Side-chain replacements in a minibinder against tRNA (guanine-N(1)-)-methyltransferase

The starting design was a 70-residue minibinder, modelled with its fourth strand lying along a strand of the target, the tRNA (guanine-N(1)-)-methyltransferase of Anaplasma phagocytophilum. Nothing here was measured in an experiment: the structures and the effects on binding were all computed.

Target sequence: MIFNVLTIFPQMFPGPLGVSNLGSALKKGLWTLNVFDIRAFANNKHNTVDDTPYGGGPGMLLRADVLGRCIDEVLSLHPNTKLMFTSPRGVSFTQDIARQTMNFDNITLLCGRFEGIDERVVDFYKLQEVSIGDYVLSGGELAAMVIIDTCVRMVPGVIGNAESLKQESMEGSLEYPQYTRPASWKGMEVPEVLLTGNHGEIEKWRRNASLSITAARRPDLLKDRYGENDVE

Starting binder sequence: MLVVRIDKEGAGLKQPPKVFIDQEKNRARVEVVDEDGIKVNIYMIVYEDDKGIDKVVRFQGLTITAKLVD

Predicted structure:
Amino acid sequence: MIFNVLTIFPQMFPGPLGVSNLGSALKKGLWTLNVFDIRAFANNKHNTVDDTPYGGGPGMLLRADVLGRCIDEVLSLHPNTKLMFTSPRGVSFTQDIARQTMNFDNITLLCGRFEGIDERVVDFYKLQEVSIGDYVLSGGELAAMVIIDTCVRMVPGVIGNAESLKQESMEGSLEYPQYTRPASWKGMEVPEVLLTGNHGEIEKWRRNASLSITAARRPDLLKDRYGENDVE
Amino acid sequence: MLVVRIDKEGAGLKQPPKVFIDQEKNRARVEVVDEDGIKVNIYMIVYEDDKGIDKVVRFQGLTITAKLVD
């Protein structure tokens, strides 16, 4: 599993991707991280990667010629790479999109900076635009890390327990409340049903709690459940 | 000919960086392994239009310079 990141801040990587399970998996070679410094693809001595927008407007954009050279180099190395662009106007990145992305063994994430990129880059390369939420970040690098984290956790051998992947949130409802030791904390007790060893009653309690939490926090996940089907 | 120079500026690396050069494509891959053994590949290219110009990448306390010469 290969991830190529196109960035003007290569020093941000591996960042949080280099620790814990993801970092151990990098060390073991279960996945590969390739960093392309967009600045290295600037023309001549200027090392300029940005310019002002045609038609006016605030700030700067990443230039099409510089980005194009960078993307062309990645395509030369990996002709079948999946090209993605982290953008607040993209479709919402979900666990389903992460699963679809994992159908490719080589993925390229363009990290935007400034006010964005020249639209012709999106159009010419048919970039898949994805958003990690309805907010604006300083750049696309953190969003790329979220996408990589979500995808790499599904690579065999990265997470020690494949059952954890199946029980995670966004399987059509929110997770039930969980408790661990101590049994009493700040005068608050663990729900007695969880202490009984009655796995049938525990499962029933957990299902009801999950539905209650989902109804309160994410009712949108329930309204799409025709005939009690879960929402994707 | 593509030439790569690596200068350390207080880098904490487990081993010296490895440099792999494709002279036909003027492309370099620099394999960097930090103190914890985490490996990252840095790719650099120098186009003919940039012959004689230093292309510089700073990564994990390294200054990596690629230049197309002759």
């Amino acid at each position: 599993m290969i991830f190529n990141v196109l960035t003007i801040f290569p020093q941000m990587f591996p960042g949080p991707l280099g620790v814990s399970n993801l970092g151990s998996a990098l060390k073991k070679g279960l996945w590969t991280l390739n960093v392309f410094d967009i600045r290295a693809f600037a023309n001549n001595k200027h090392n300029t990667v940005d310019d002002t927008p045609y038609g006016g407007g605030p700030g700067m954009l990443l230039r099409a010629d510089v980005l194009g050279r960078c993307i062309d180099e990645v395509l030369s190395l990996h002709p079948n790479t999946k090209l993605m662009f982290t953008s607040p106007r993209g479709v919402s990145f979900t666990q389903d999109i992460a699963r679809q992305t994992m159908n490719f063994d080589n993925i390229t994430l363009l990290c935007g900076r400034f006010e964005g990129i020249d639209e012709r880059v999106v159009d010419f390369y048919k970039l898949q635009e994805v958003s990690i939420g309805d907010y604006v970040l300083s750049g696309g690098e953190l969003a790329a890390m979220v996408i990589i984290d979500t995808c790499v956790r599904m690579v065999p051998g990265v997470i020690g327990n494949a059952e954890s992947l199946k029980q995670e949130s966004m399987e059509g409802s929110l997770e039930y409340p969980q408790y661990t030791r101590p049994a009493s904390w700040k005068g608050m007790e663990v729900p007695e049903v969880l202490l009984t060893g009655n796995h049938g009653e525990i499962e029933k309690w957990r299902r009801n709690a999950s539905l209650s939490i989902t109804a309160a926090r994410r009712p949108d996940l329930l309204k799409d459940r025709y005939g009690e089907n879960d929402v994707e | 000919m593509l030439v790569v120079r690596i200068d350390k500026e207080g880098a904490g690396l487990k081993q010296p960086p490895k440099v792999f050069i494709d002279q036909e494509k003027n492309r370099a891959r620099v394999e960097v392994v930090d103190e914890d053994g985490i490996k990252v590949n840095i790719y650099m290219i120098v186009y003919e239009d940039d012959k004689g110009i230093d292309k510089v990448v700073r990564f994990q306390g390294l200054t990596i310079t690629a230049k197309l010469v002759d």

The two strands paired through backbone hydrogen bonds from binder N41 and Y43 to target L33 and V35. Around this pairing, binder I38 rested on target G23 and L26, binder V40 on target P14 and L33, and binder I42 on target V35. Further along, binder I45 and Y47 met the target's helical residues F41, R69 and E73. From the neighbouring strands, binder R27 formed a salt bridge with target E73, and binder F59 lay against target P10 and F13. Each trial was built on and compared with the current lead, the best design up to that point.

Trial 1 made the replacement V40W in the binder, which was predicted to be very harmful. Valine had sat in the pairing strand against target P14 and L33. With tryptophan, the model could not place the binder reliably, so no new contacts could be described. The likely explanation was that a large double ring did not fit a space suited to a small branched side chain. The starting design remained the current lead.

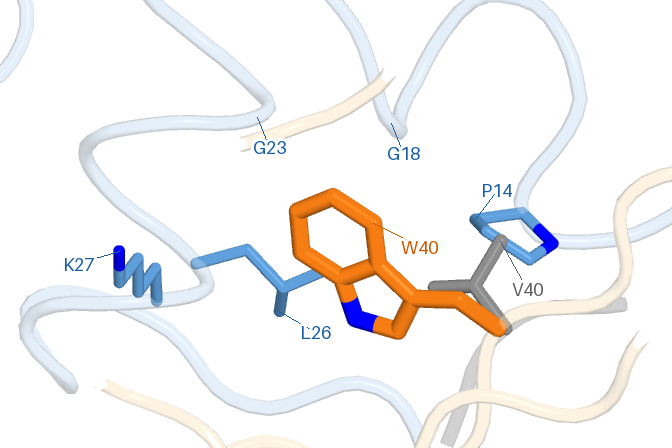
V40W, with the old binder laid onto the new pose, showing the old side chain in gray, the new one in orange and target P14, G18, G23, L26 and K27 in blue. Only one of the repeated predictions is pictured each time, with dashes for its possible hydrogen bonds; the text counts only contacts that most of the models share.

With Y43H, in trial 2, the design was predicted to bind far better. Tyrosine, also in the pairing strand, had touched target N34, F36 and L77. Histidine gave up L77 but kept the other contacts, including the backbone bond to target V35, and added a hydrogen bond to target N34. Elsewhere, binder D49 gained a salt bridge with target R69. A smaller polar ring may have suited the neighbouring asparagine, although the contacts did not establish why the gain was so large. This variant became the current lead.

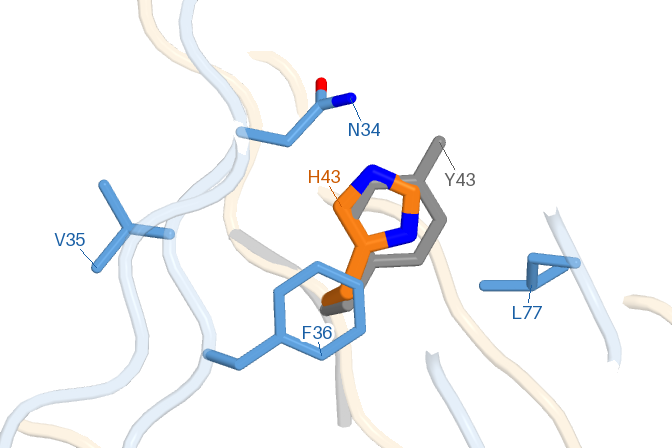
Y43H beside target N34, V35, F36 and L77.

Trial 3 introduced Y47W in the loop after the pairing strand, and the model made this design more likely to bind. In the current lead, tyrosine had leaned on target R69 and hydrogen-bonded to its backbone. Tryptophan lost that bond but spread across target F41, R69 and E73, while the salt bridge from binder D49 disappeared. Broader coverage by the ring plausibly outweighed the polar losses in this setting. W47 was carried forward with H43.

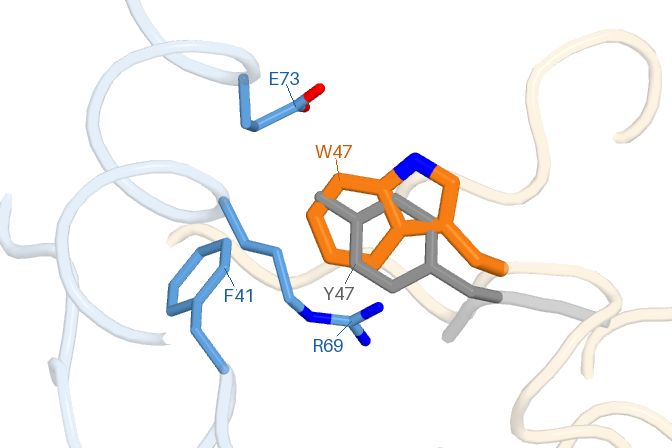
Y47W with target F41, R69 and E73.

Trial 4 combined I45K with W47Y, and the pair was predicted to be helpful. Lysine lay against target F41 and E73, as isoleucine had, and the restored tyrosine touched target F41 and R69 and regained its bond to the R69 backbone. Binder R27 no longer packed against target E73. The result differed from the trial 2 design only by I45K and ranked above it, which pointed to lysine as the source of the gain. Its long hydrocarbon stem could cover the phenylalanine while bringing positive charge near the glutamate, though it formed no salt bridge in the model. The current lead now carried H43, K45 and Y47.

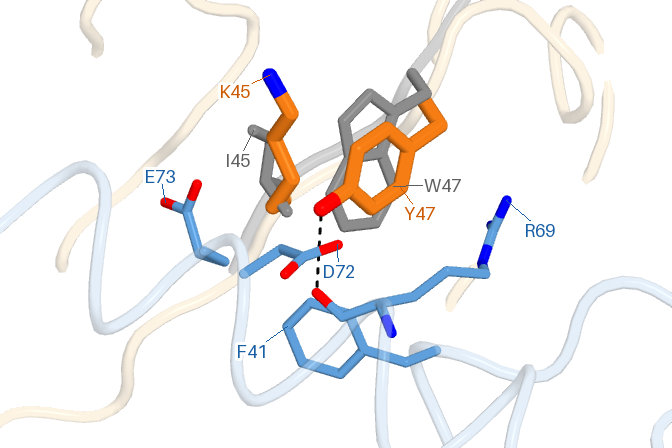
I45K and W47Y among target F41, R69, D72 and E73.

In trial 5, Y47D and V56M together left predicted binding about the same. Aspartate exchanged the tyrosine's packing and hydrogen bond for a salt bridge with target R69. Binder position 56, in the fifth strand, only grazed target D37 with either side chain. Nearby, binder D49 and I53 picked up contacts with target N44. The charge pair may have made up for the missing ring, but this trial alone could not separate the two replacements. Neither was kept.

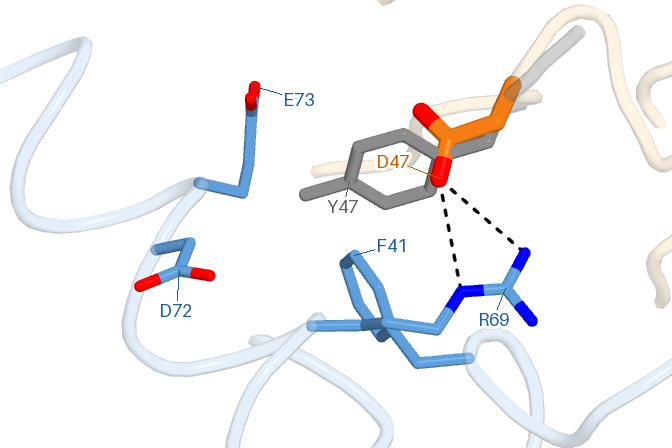
Y47D near target F41, R69, D72 and E73.

Trial 6 applied H43Y, a return to the starting residue, and it was predicted to be harmless, with no real gain. Tyrosine lost the hydrogen bond to target N34, recovered the contact with target L77 and preserved the backbone pairing. The large advantage of histidine in trial 2 therefore did not hold once binder position 45 was lysine. The two positions appeared to depend on each other, for reasons the contacts did not reveal. H43 stayed.

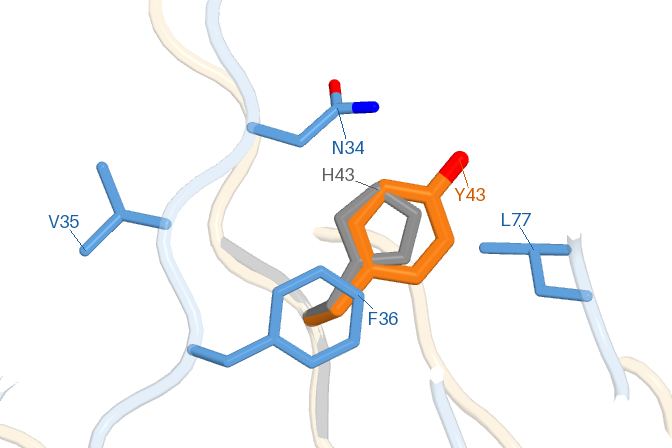
H43Y alongside target N34, V35, F36 and L77.

The G37W variant of trial 7 was predicted to bind worse. Glycine, at the beginning of the pairing strand, had scarcely reached target K27. Tryptophan pressed against that lysine, but the backbone hydrogen bond from binder D36 to it was lost, as was the contact between binder V40 and target V35. Glycine allows backbone shapes that other residues resist, so the bulky replacement may have disturbed the seating of this end of the strand. It was dropped.

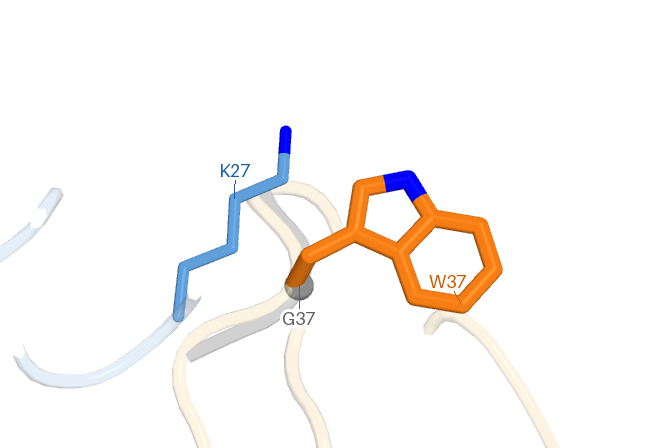
G37W next to target K27.

Trial 8 tested Y47D alone, and by the model the design was about as likely to bind as the current lead. Once again a salt bridge to target R69 took the place of the ring's contacts with target F41 and R69. This supported the idea of an even trade and suggested that V56M had contributed little in trial 5. The current lead kept Y47.

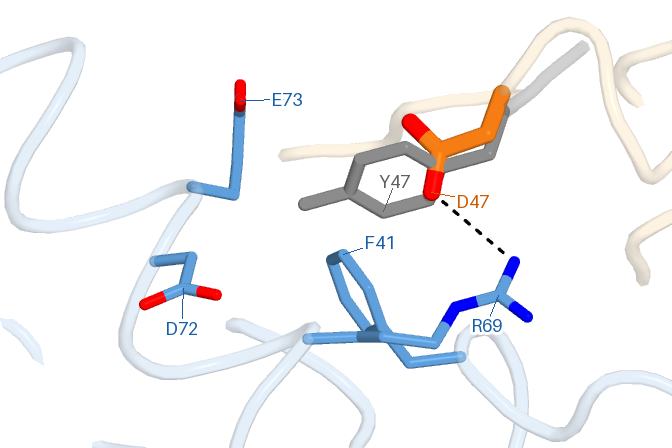
Y47D with target F41, R69, D72 and E73 around it.

K45H, in trial 9, was predicted to be harmful. Histidine made a hydrogen bond to target E73 and stayed in contact with it, but no longer reached target F41. Being shorter than lysine and mostly uncharged, it probably offered less coverage of the aromatic ring and less attraction to the glutamate. An added hydrogen bond was thus no guarantee of a better prediction, and K45 was retained.

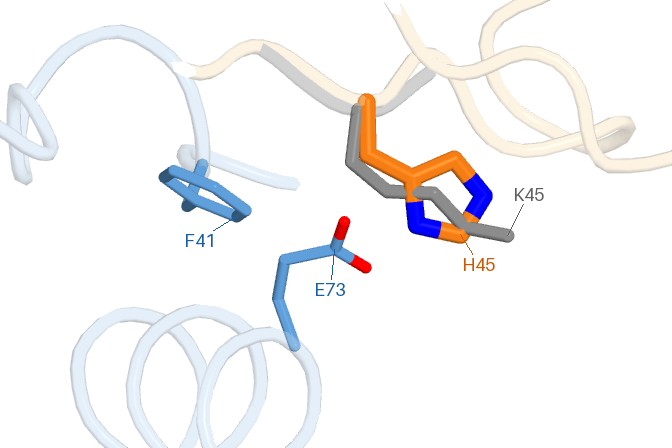
K45H beside target F41 and E73.

Trial 10 paired K45V with D49E, making binding less likely by the model. Valine still touched target F41 and E73, and the glutamate in the binder's loop formed a salt bridge with target R69, which aspartate had only brushed. Binder Y47, however, lost its contact with target F41. A cost for removing lysine would agree with trials 4 and 9, but neither replacement was tested alone, so the loss could not be assigned. Both were discarded.

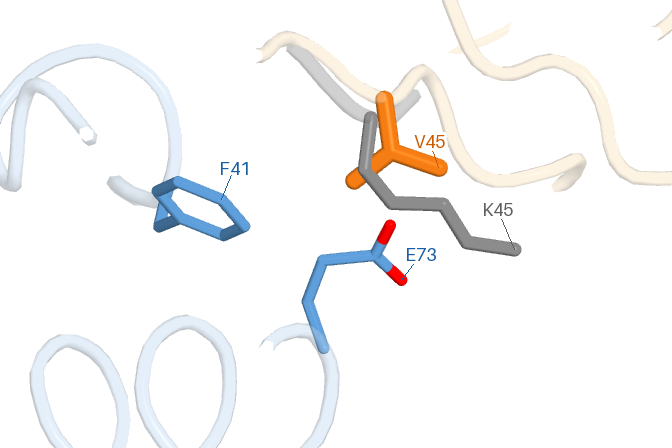
K45V with target F41 and E73.

In trial 11, R27I gave a design predicted to bind far worse. From the binder's third strand, arginine had made a salt bridge with target E73, a hydrogen bond to target S76 and a nonpolar contact with target L77. The isoleucine variant yielded no trustworthy arrangement of the complex. A short nonpolar side chain could supply neither polar interaction, which suggested that arginine anchored the binder to this helix. The current lead was unchanged.

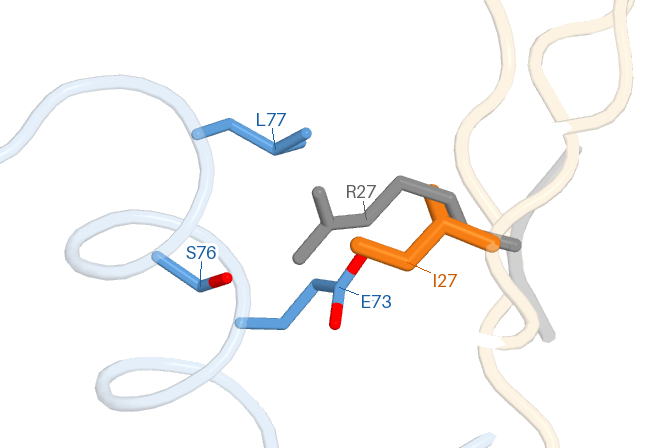
R27I near target E73, S76 and L77.

Trial 12 repeated Y47W, now in the presence of K45, and the predicted effect was neutral. Tryptophan rested on target R69 alone, without the tyrosine's hydrogen bond, and neither it nor binder K45 packed against target F41. Binder R58 and Q60 meanwhile gained backbone hydrogen bonds to target Q11. The broad coverage seen in trial 3 did not recur, which may be why the benefit did not either. Tyrosine stayed in place.

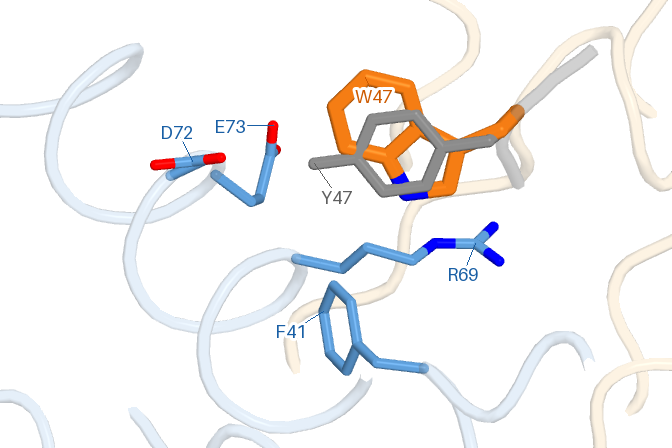
Y47W among target F41, R69, D72 and E73.

H43Y and Y47S came together in trial 13 and made no appreciable difference to predicted binding. Tyrosine at binder position 43 again traded the hydrogen bond to target N34 for contact with target L77. Serine gave up the ring packing at binder position 47 but hydrogen-bonded to target R69. With K45 present, this loop position seemed to accept quite different side chains, all of which engaged that arginine. The pair was not carried forward.

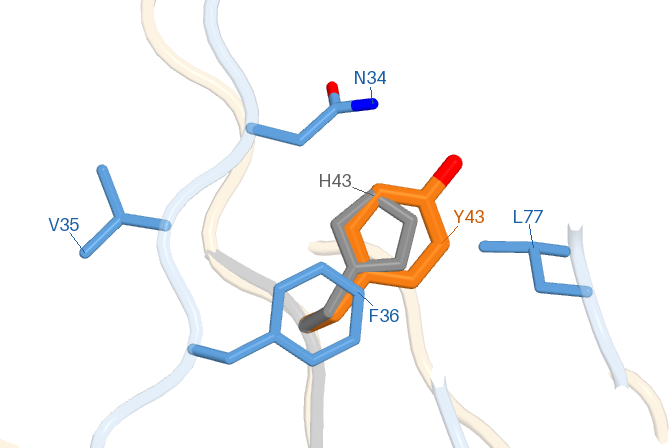
H43Y with target N34, V35, F36 and L77.

Trial 14 made the replacement I42L in the pairing strand, which was predicted to be harmless but no help. Leucine sat on target V35 just as isoleucine had. Its neighbours adjusted, with binder F59 moving from target F13 to V35 and binder V40 losing its contact with that valine. The hydrophobic cluster apparently accommodated a different shape of the same size. I42 was kept.

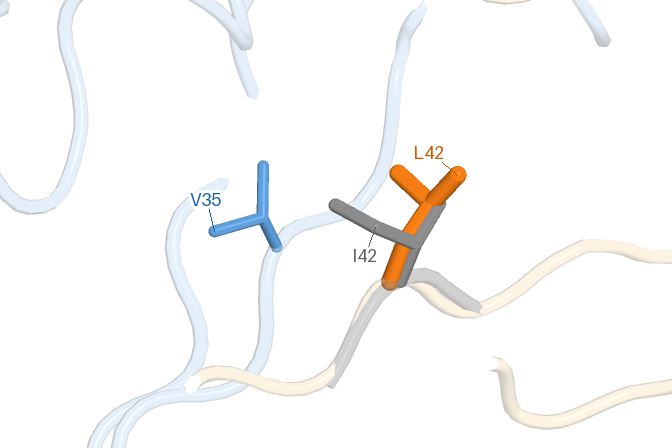
I42L next to target V35.

Trial 15 combined V40L with D49N, and the design was predicted to bind worse. Leucine still touched target P14 but lost the valine's contacts with target L33 and V35, and binder D36 lost its backbone bond to target K27. Asparagine, like aspartate before it, made only glancing contact with target R69. The contact changes and trial 1 both cast suspicion on the larger side chain at binder position 40, although V40L was not isolated. Neither replacement was adopted.

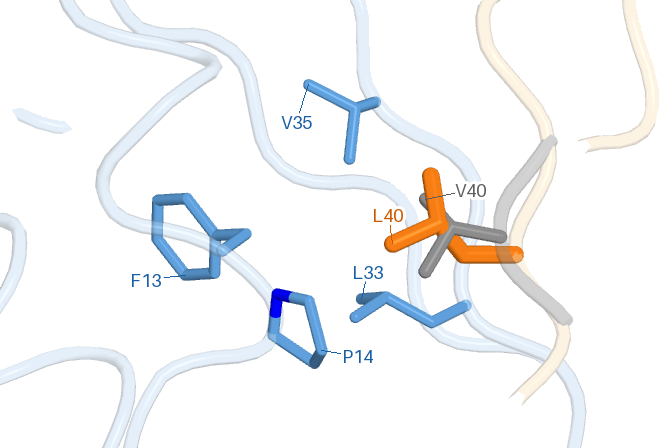
V40L beside target F13, P14, L33 and V35.

The best design overall was the one from trial 4, which differed from the start by Y43H and I45K. It was predicted to bind far better than the starting design, and its interface was modelled with confidence.

Final binder sequence: MLVVRIDKEGAGLKQPPKVFIDQEKNRARVEVVDEDGIKVNIHMKVYEDDKGIDKVVRFQGLTITAKLVD

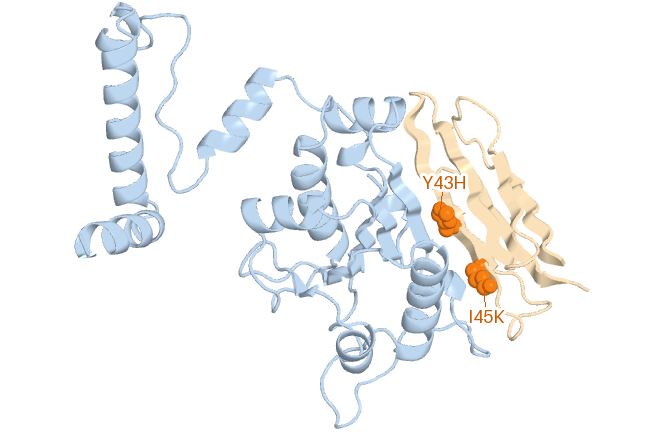
The whole final complex, with the target in pale blue, the binder in pale orange and the side chains changed by Y43H and I45K as orange spheres.

Taken together, the predictions favored a binder that paired its backbone with target L33 and V35 through positions 41 and 43, with compact hydrophobic side chains alongside: valine at binder position 40, and isoleucine or leucine at 42. Near target E73 they favored long, positively charged side chains, namely arginine at binder position 27 and lysine at 45, the latter also covering target F41. Histidine at binder position 43 and tryptophan at 47 helped while position 45 was isoleucine. With lysine there, position 43 accepted histidine or tyrosine, and position 47 accepted aromatic, acidic or small polar partners for target R69. The changes to avoid in the binder, by the model, were added bulk at V40 or G37, a short nonpolar residue in place of R27, and shorter, uncharged substitutes for K45.